The target was a thiol-disulfide isomerase/thioredoxin from Actinomycetes, or one domain of it: MSDTLVLTAADLGGPLGERATLVQFSTAFCQPCRAARRVLGEVGAMLDGVEYVEIDAESHLDLVRRLDVLRTPTVLVLDAEGRVATRADGPPTKPAVIAALGTVL

The starting design was an antibody Fv: VH: QVQLQESGPGLVKPSQTLSLTCSFSGFSLSTSGSGVGWIRQPSGKGLEWLAHILWFGAKAYNPSLKSRLTISKDTSKNQVSLKITSVTAADTAVYFCAHSKSINFASAYWGQGTLVTVSS VL: DIQMTQSTSSLSASVGDRVTITCRASQSVDNLLNWYQQKPGKAVKLLIYYASKLQSGVPSRFSGSGSGTDYTLTISSLQQEDFATYFCQQTSSVPFTFGQGTKLEIK

In silico complex, binder last:
Amino acid sequence: MSDTLVLTAADLGGPLGERATLVQFSTAFCQPCRAARRVLGEVGAMLDGVEYVEIDAESHLDLVRRLDVLRTPTVLVLDAEGRVATRADGPPTKPAVIAALGTVL
Amino acid sequence: QVQLQESGPGLVKPSQTLSLTCSFSGFSLSTSGSGVGWIRQPSGKGLEWLAHILWFGAKAYNPSLKSRLTISKDTSKNQVSLKITSVTAADTAVYFCAHSKSINFASAYWGQGTLVTVSS
Amino acid sequence: DIQMTQSTSSLSASVGDRVTITCRASQSVDNLLNWYQQKPGKAVKLLIYYASKLQSGVPSRFSGSGSGTDYTLTISSLQQEDFATYFCQQTSSVPFTFGQGTKLEIK
Repeated sequence: MSDTLVLTAADLGGPLGERATLVQFSTAFCQPCRAARRVLGEVGAMLDGVEYVEIDAESHLDLVRRLDVLRTPTVLVLDAEGRVATRADGPPTKPAVIAALGTVL
Repeated sequence: QVQLQESGPGLVKPSQTLSLTCSFSGFSLSTSGSGVGWIRQPSGKGLEWLAHILWFGAKAYNPSLKSRLTISKDTSKNQVSLKITSVTAADTAVYFCAHSKSINFASAYWGQGTLVTVSS
Repeated sequence: DIQMTQSTSSLSASVGDRVTITCRASQSVDNLLNWYQQKPGKAVKLLIYYASKLQSGVPSRFSGSGSGTDYTLTISSLQQEDFATYFCQQTSSVPFTFGQGTKLEIK
């Protein structure tokens, strides 16, 4: 049995990206979440087949508990099947995000 | 040693499709961190970025040209192609392909360029 | 689009001089800023990437600095072979725009 966490379109509130999905868990008063939003949104807009999804942690407590999200921002990179390939706390740089996307093929 | 060479038609008539090929050696586009980009330079003018394709198949396009551009790769032939549809005189330029060795789209190695003239 | 401005289009200098070339972005580019050298008849050469990292094979007299919107290429002691046109480029957001270039000429 795979121990890889998987997110579905229902979890995301929309479709998975064709190649990958970038997910941020955020809250309304999170300054570093603004930086993460900008980086992740720009990468998603830049690369065909990559979706960016932002999930408000305070309104998605069941998902937050299931994924053990302890702080914001928490950033996930999902493969095309929704499997969590990488996980990071804090706002990433664009090079780090692109490197993580390469791991999902 | 990394080498890239552009090939193209030299002369293209307005409204036709411009097809360019970048043939390269000394690196593989399947290597993590690898990418190939296309840049053009009209005579006496600045550089204009057109498109990139990355090792995992993701593509980035200049938004002002995106509806006319198609970038693709053939990893087995060490080639990347660019097509530009519906060309006009504004597409006359020297076209370069370049290898990016990092995920920040820095173009580390460039071809010598190929001139394409759009004229009736 | 992020506009990249090199305020000086042409700069005259002598061998041995310390030369600085500046590049300003219309918004922050988060150090995703590259510097290139272009000479007639030769392939374009990457000098600096990620604002300050020296590309392999580039002499250590070249350095880059800056952050946010303001970036600088420095040649600490100009050599005869450094007379060329220099371009900055941002790769923070598409389109990856270049500055218009600064031509460095023999004084």

In the starting model, CDR-H2 met the target's loop residues R19, L47 and D48 and reached G102, while CDR-H3 and VL covered the helical residues M46, K94, P95, I98 and A99. Antibody residues are marked VH or VL, unmarked residues belong to the target, and numbering is sequential along each chain. Every structure here was modeled, and every statement about binding is a computed prediction, not a measurement. Each variant was built from the best design so far and compared with it.

## Variant 1

VH F56D, VH I103P and VL V94A together were predicted to impair binding severely. VH F56 had rested against L101 and G102, VH I103 against P95 and A99, and VL V94 against M46. The variant could not be placed reliably. Altering hydrophobic contacts in three loops at once was a plausible cause, though no single replacement could be blamed.

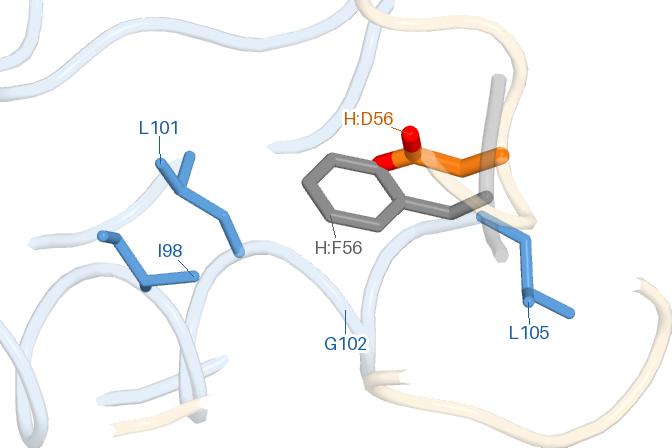
VH F56D laid onto the earlier pose, with the old side chain gray, the new one orange and target I98, L101, G102 and L105 blue. The close-ups each come from a single predicted structure, whose polar contacts are dashed; some don't hold up in repeat predictions, and the text doesn't count them.

## Variant 2

With VH F56R and VH F105S, the predicted effect was neutral. VH S105 gave up the ring's contacts with M46 and I98, while VH R56 traded L101 and G102 for V104 and L105, adding a backbone hydrogen bond to the latter. Gains at the target's C-terminal end may have offset the loss in CDR-H3. The starting design was retained.

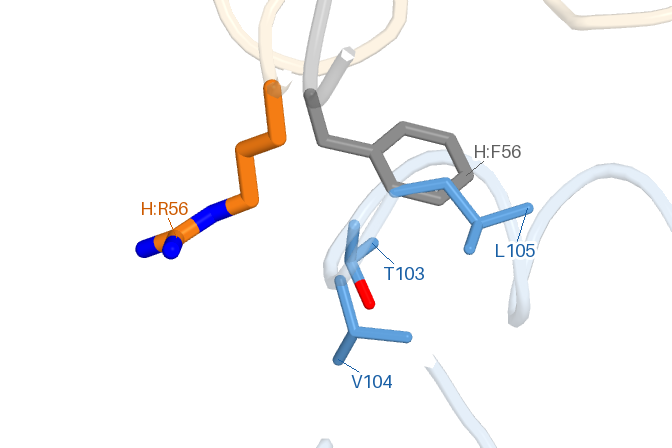
VH F56R near target T103, V104 and L105, with the old binder laid onto the new pose.

## Variant 3

Combining VH W55R, VH Y61R and VL S92T left predicted binding about the same. VH R55 exchanged contact with G102 for a backbone hydrogen bond to L105, and VH R61 formed a salt bridge with D48, which the tyrosine had only grazed. VL T92, however, kept only the backbone hydrogen bond to K94, and contacts with L47, P95 and L101 lapsed elsewhere. The changes apparently canceled out, and none was kept.

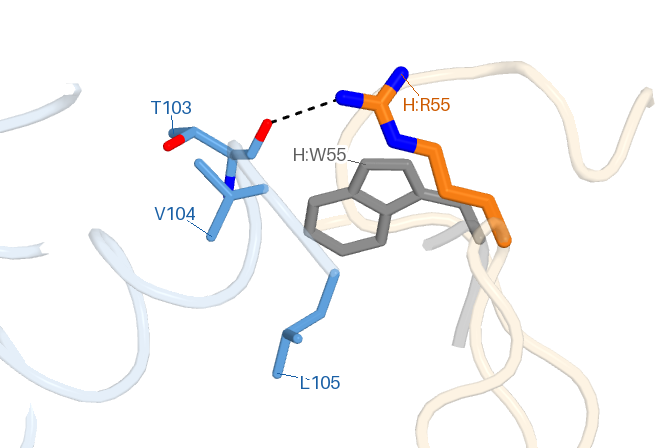
VH W55R beside target T103, V104 and L105, with the old binder laid onto the new pose.

## Variant 4

The predicted effect of VH A58G with VL S92G was negative. VH A58 had touched L47, and VL S92 had hydrogen-bonded to K94. No dependable pose emerged, but glycine removes both side chains and makes a backbone more flexible, so either loop may have loosened.

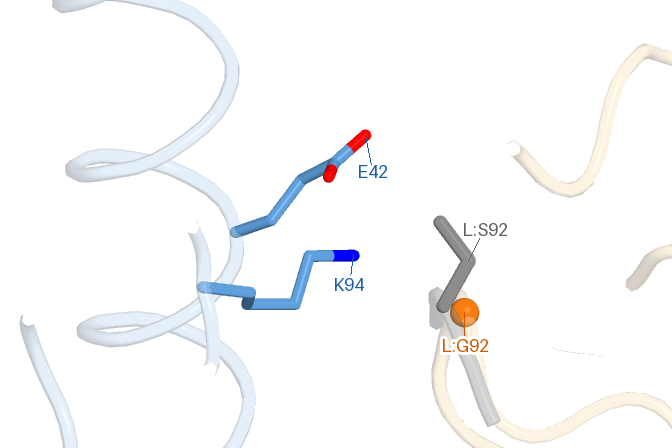
VL S92G near target E42 and K94.

## Variant 5

VH F56A, VH I103V and VL L32F were predicted to diminish binding greatly. The VH replacements shortened side chains that had covered L101, G102, P95 and A99, while the VL replacement put a rigid ring where leucine had met K94 and P95. The pose was uncertain. All three positions stayed hydrophobic, suggesting that shape mattered too.

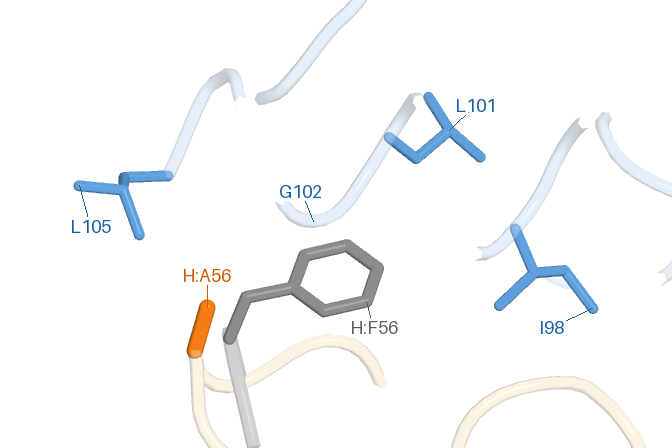
VH F56A laid onto the earlier pose, near target I98, L101, G102 and L105.

## Variant 6

On its own, VH W55F had a strongly negative predicted effect. The tryptophan had lain against G102, where the absence of a side chain lets a flat ring approach the helix backbone. The variant found no trustworthy placement. With the rest of CDR-H2 unchanged, the smaller ring may have covered that surface too poorly.

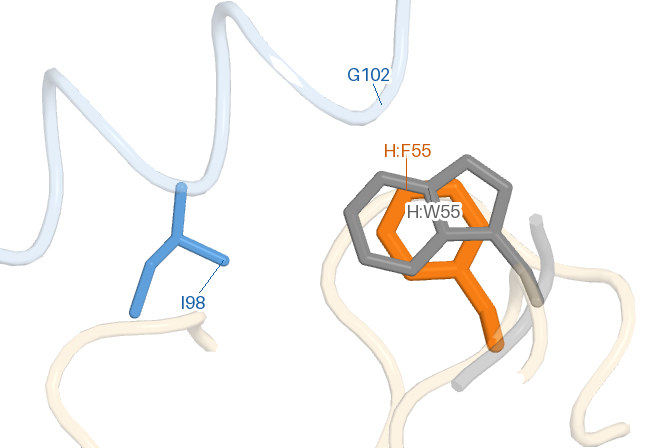
VH W55F beside target I98 and G102.

## Variant 7

VL S93N was predicted to improve binding. In CDR-L3, serine had only brushed K94, whereas asparagine settled against E42. Its longer, neutral amide probably reached a polar patch that serine could not. This variant became the best design so far.

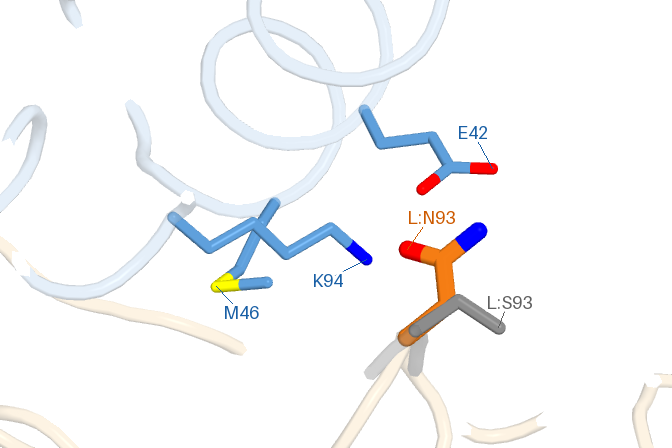
VL S93N among target E42, M46 and K94.

## Variant 8

VH F56S, VH A58V and VH A60T made no appreciable difference to predicted binding. VH S56 kept the backbone hydrogen bond to R19 and contact with L105, but released L101 and G102. VH V58 reached beyond L47 to R19 and L105, and VH T60 hydrogen-bonded to the M46 backbone. CDR-H3 meanwhile lost touch with P95 and M46. The trade seemed even and was not carried forward.

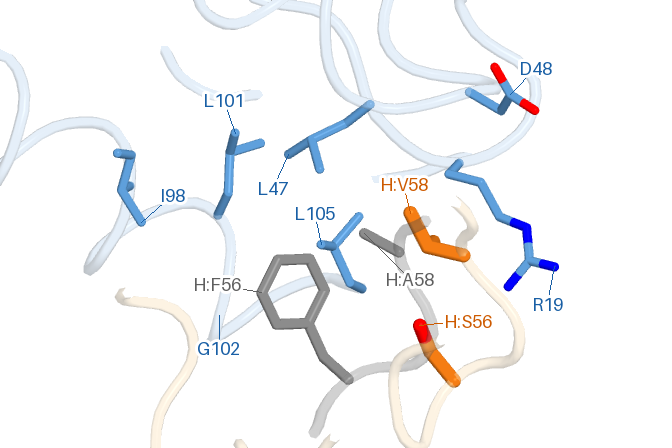
VH F56S and VH A58V near target R19, L47, L101, G102 and L105.

## Variant 9

Pairing VH F56Y with VH F105V was predicted to impair binding sharply. The first added a hydroxyl to a ring lying against L101, G102 and L105, and the second removed the ring covering M46 and I98. The variant had no reliable pose, and since variant 2 had tolerated losing the VH F105 ring, the contacts did not settle the cause.

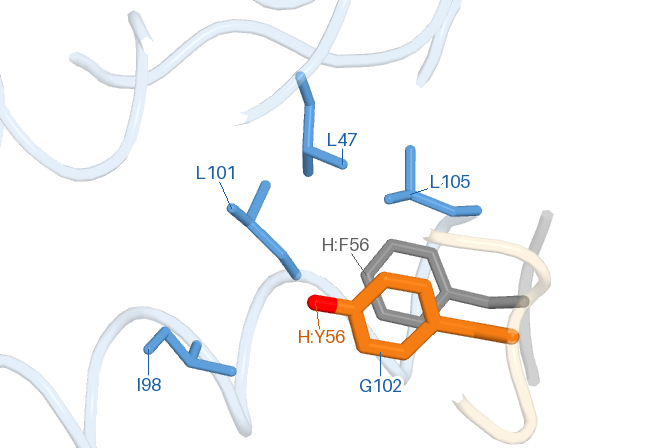
VH F56Y among target L47, I98, L101, G102 and L105.

## Variant 10

For VL N93K, the predicted effect was negative. Asparagine had rested on E42, but lysine made only glancing contact with E42 and K94. An opposite charge nearby does not guarantee a salt bridge: the lysine may have been too long, or repelled by K94. VL N93 stayed.

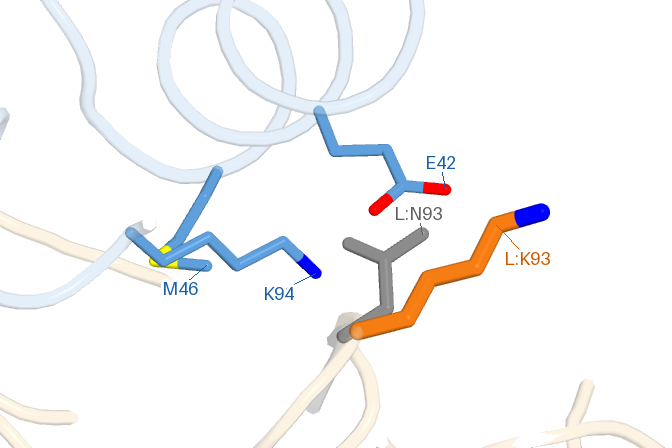
VL N93K near target E42, M46 and K94.

## Variant 11

VH F105S, VL D30T and VL F96V were predicted to diminish binding drastically. Both phenylalanines had pressed against M46, and VL D30 had formed a salt bridge with R38. The complex could not be modeled with confidence. Uncovering the methionine while also removing a charge pair was probably too costly.

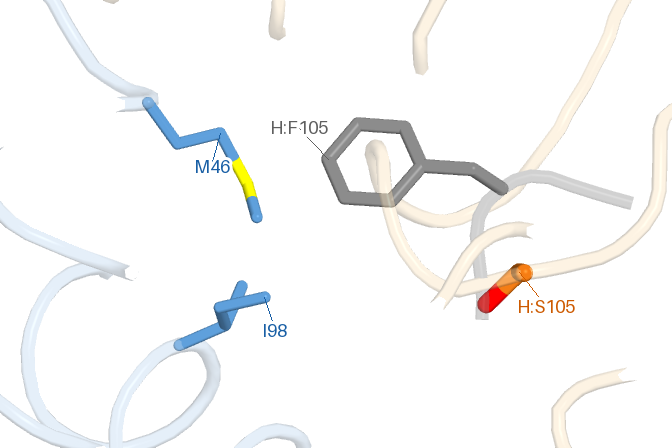
VH F105S laid onto the earlier pose, beside target M46 and I98.

## Variant 12

The predicted effect of VH F56I plus VH I103V was strongly negative. A branched side chain replaced the ring on L101, G102 and L105, and the side chain on P95 and A99 lost a carbon. Without a credible pose, poorer shape matching was only an inference, although every variant altering VH I103 had fared badly.

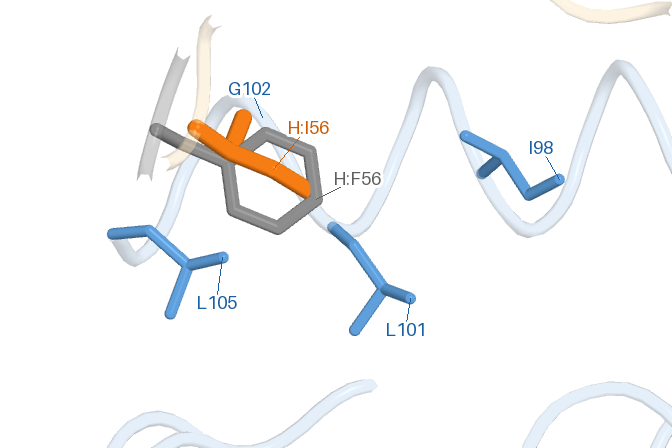
VH F56I near target I98, L101, G102 and L105.

## Variant 13

Together, VH G57P and VH A58S were predicted to impair binding heavily. The VH G57 backbone had hydrogen-bonded to R19, and VH A58 had touched L47. Placement of the variant was unreliable. Proline restricts the backbone and may have distorted the CDR-H2 turn, while serine brought a hydroxyl to a nonpolar contact.

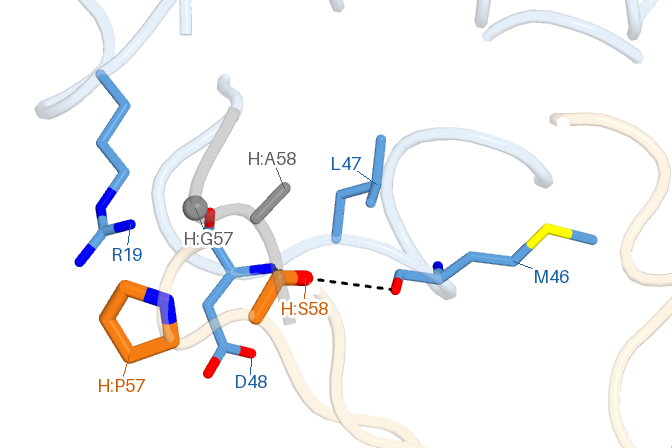
VH G57P and VH A58S near target R19, M46, L47 and D48.

## Variant 14

VH L54V, VH K59M and VL N93H had a large negative predicted effect. VH L54 had skimmed L47 and I98, VH K59 had paired its backbone with that of D48, and VL N93 had met E42. Methionine could in principle keep a backbone bond, and with no convincing pose the contacts left the size of the drop unexplained.

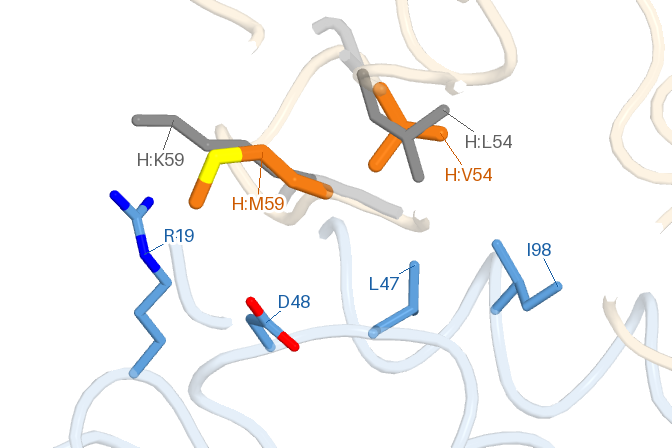
VH K59M and VH L54V near target R19, L47, D48 and I98.

## Variant 15

VH W55F, VH F56Q and VH A60M were predicted to boost binding. The pose shifted, and VH F55 lay on T103, V104 and L105 instead of G102, which VH S102 now touched. VH Q56 left L101 and G102, kept the bond to R19 and paired its backbone with L105. VH M60 spanned M46 and L47, while VH K59 lost its backbone pairing with D48.

Since VH W55F alone had been unfavorable, its effect appeared to depend on its neighbors and the new pose. All three replacements entered the best design so far.

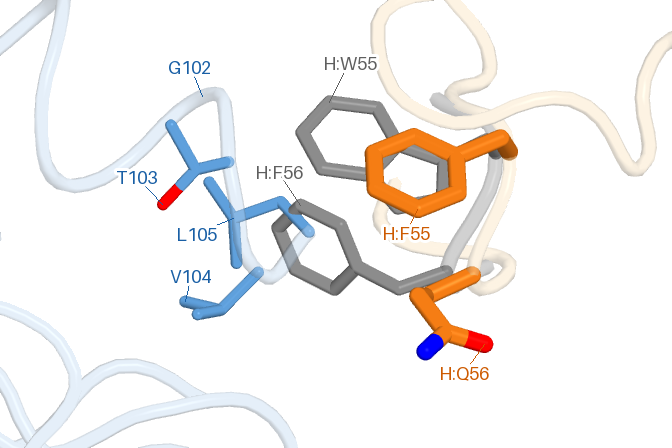
VH F56Q and VH W55F near target G102, T103, V104 and L105, with the old binder laid onto the new pose.

## Variant 16

VH S102Y was predicted to diminish binding. In CDR-H3, serine had touched only G102, whereas tyrosine also reached L47, I98, L101 and L105. The wider contact did not explain the result; the ring may have crowded the interface or buried its hydroxyl without a partner. Serine was retained.

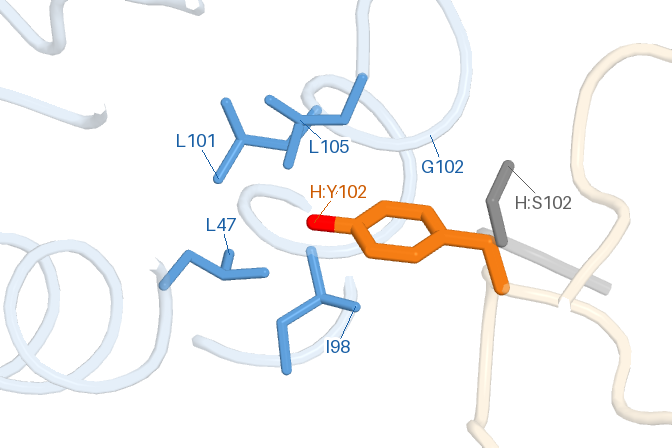
VH S102Y among target L47, I98, L101, G102 and L105.

## Variant 17

With VH L54H and VH G57A, the predicted effect was strongly negative. VH H54 still touched L105 and VH A57 still hydrogen-bonded to R19, though VH F55 lost V104. So small a change hardly accounted for the drop. A polar ring against leucine, or strain from replacing glycine in a turn, may have contributed.

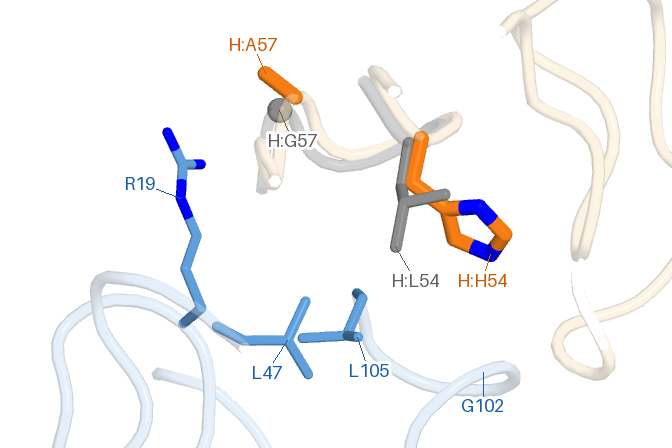
VH L54H and VH G57A near target R19, L47, G102 and L105.

## Variant 18

VH Q56S and VH M60A were predicted to improve binding. VH S56 gave up V104 but kept the backbone bonds to R19 and L105, and its hydroxyl also bonded to the L105 backbone. VH A60, the original residue restored, held L47 but not M46. VH L54 gained L47, and VH K59 regained its pairing with D48.

These gains apparently outweighed losing the VH G57 bond to R19 and the VH K66 salt bridge with D48, and bringing VH K59 near the similarly charged R19. Both replacements were kept.

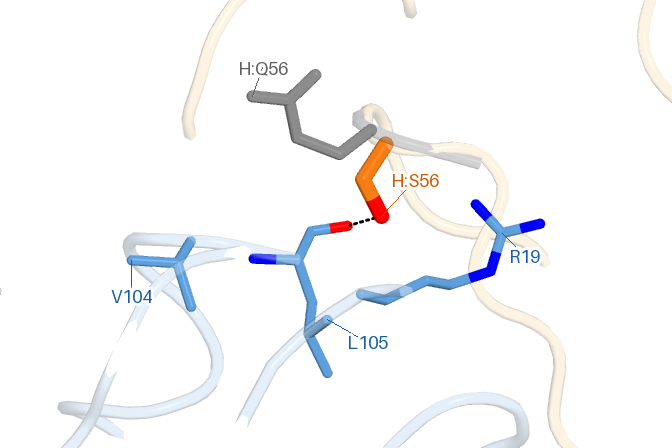
VH Q56S beside target R19, V104 and L105.

## The resulting design

Variant 18 was the best overall and was predicted to bind far better than the start, from which it differed by VH W55F, VH F56S and VL S93N.

Its sequence was: VH: QVQLQESGPGLVKPSQTLSLTCSFSGFSLSTSGSGVGWIRQPSGKGLEWLAHILFSGAKAYNPSLKSRLTISKDTSKNQVSLKITSVTAADTAVYFCAHSKSINFASAYWGQGTLVTVSS VL: DIQMTQSTSSLSASVGDRVTITCRASQSVDNLLNWYQQKPGKAVKLLIYYASKLQSGVPSRFSGSGSGTDYTLTISSLQQEDFATYFCQQTSNVPFTFGQGTKLEIK

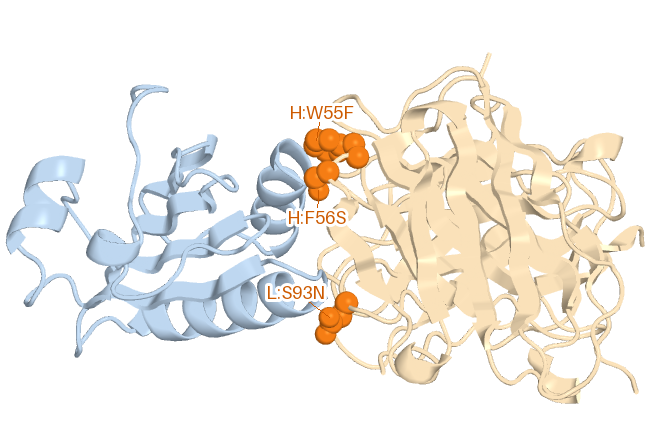
The whole final complex, with the target pale blue, the binder pale orange and side chains that differ from the start as orange spheres.

The predictions favored a CDR-H2 that gripped the target's C-terminal end. Phenylalanine at VH 55 covered V104 and L105, supported by nonpolar VH L54 and VH A58, while a small polar serine at VH 56 hydrogen-bonded to L105. Backbone bonds from VH 56 to R19 and VH 59 to D48 secured the loop. The choices at VH 55 and VH 56 seemed to work as a pair, since neither had brought a gain while the other position held its starting residue.

Along the helices, the favored design kept hydrophobic side chains: VH I103 on A99 and G102, VH F105 between I98 and nearby L47, VL L32 on P95, and VL V94 and VL F96 on M46. Serine was preferred to tyrosine at VH 102. Neutral asparagine was preferred to serine or lysine at VL 93, although its E42 contact did not persist in the final model.

The predictions argued against shrinking several hydrophobic contacts at once, and against combinations that replaced VH L54, VH G57 or VH I103, though none of those three was tested alone. Close fit and backbone hydrogen bonding appeared to serve this target better than added bulk or charge.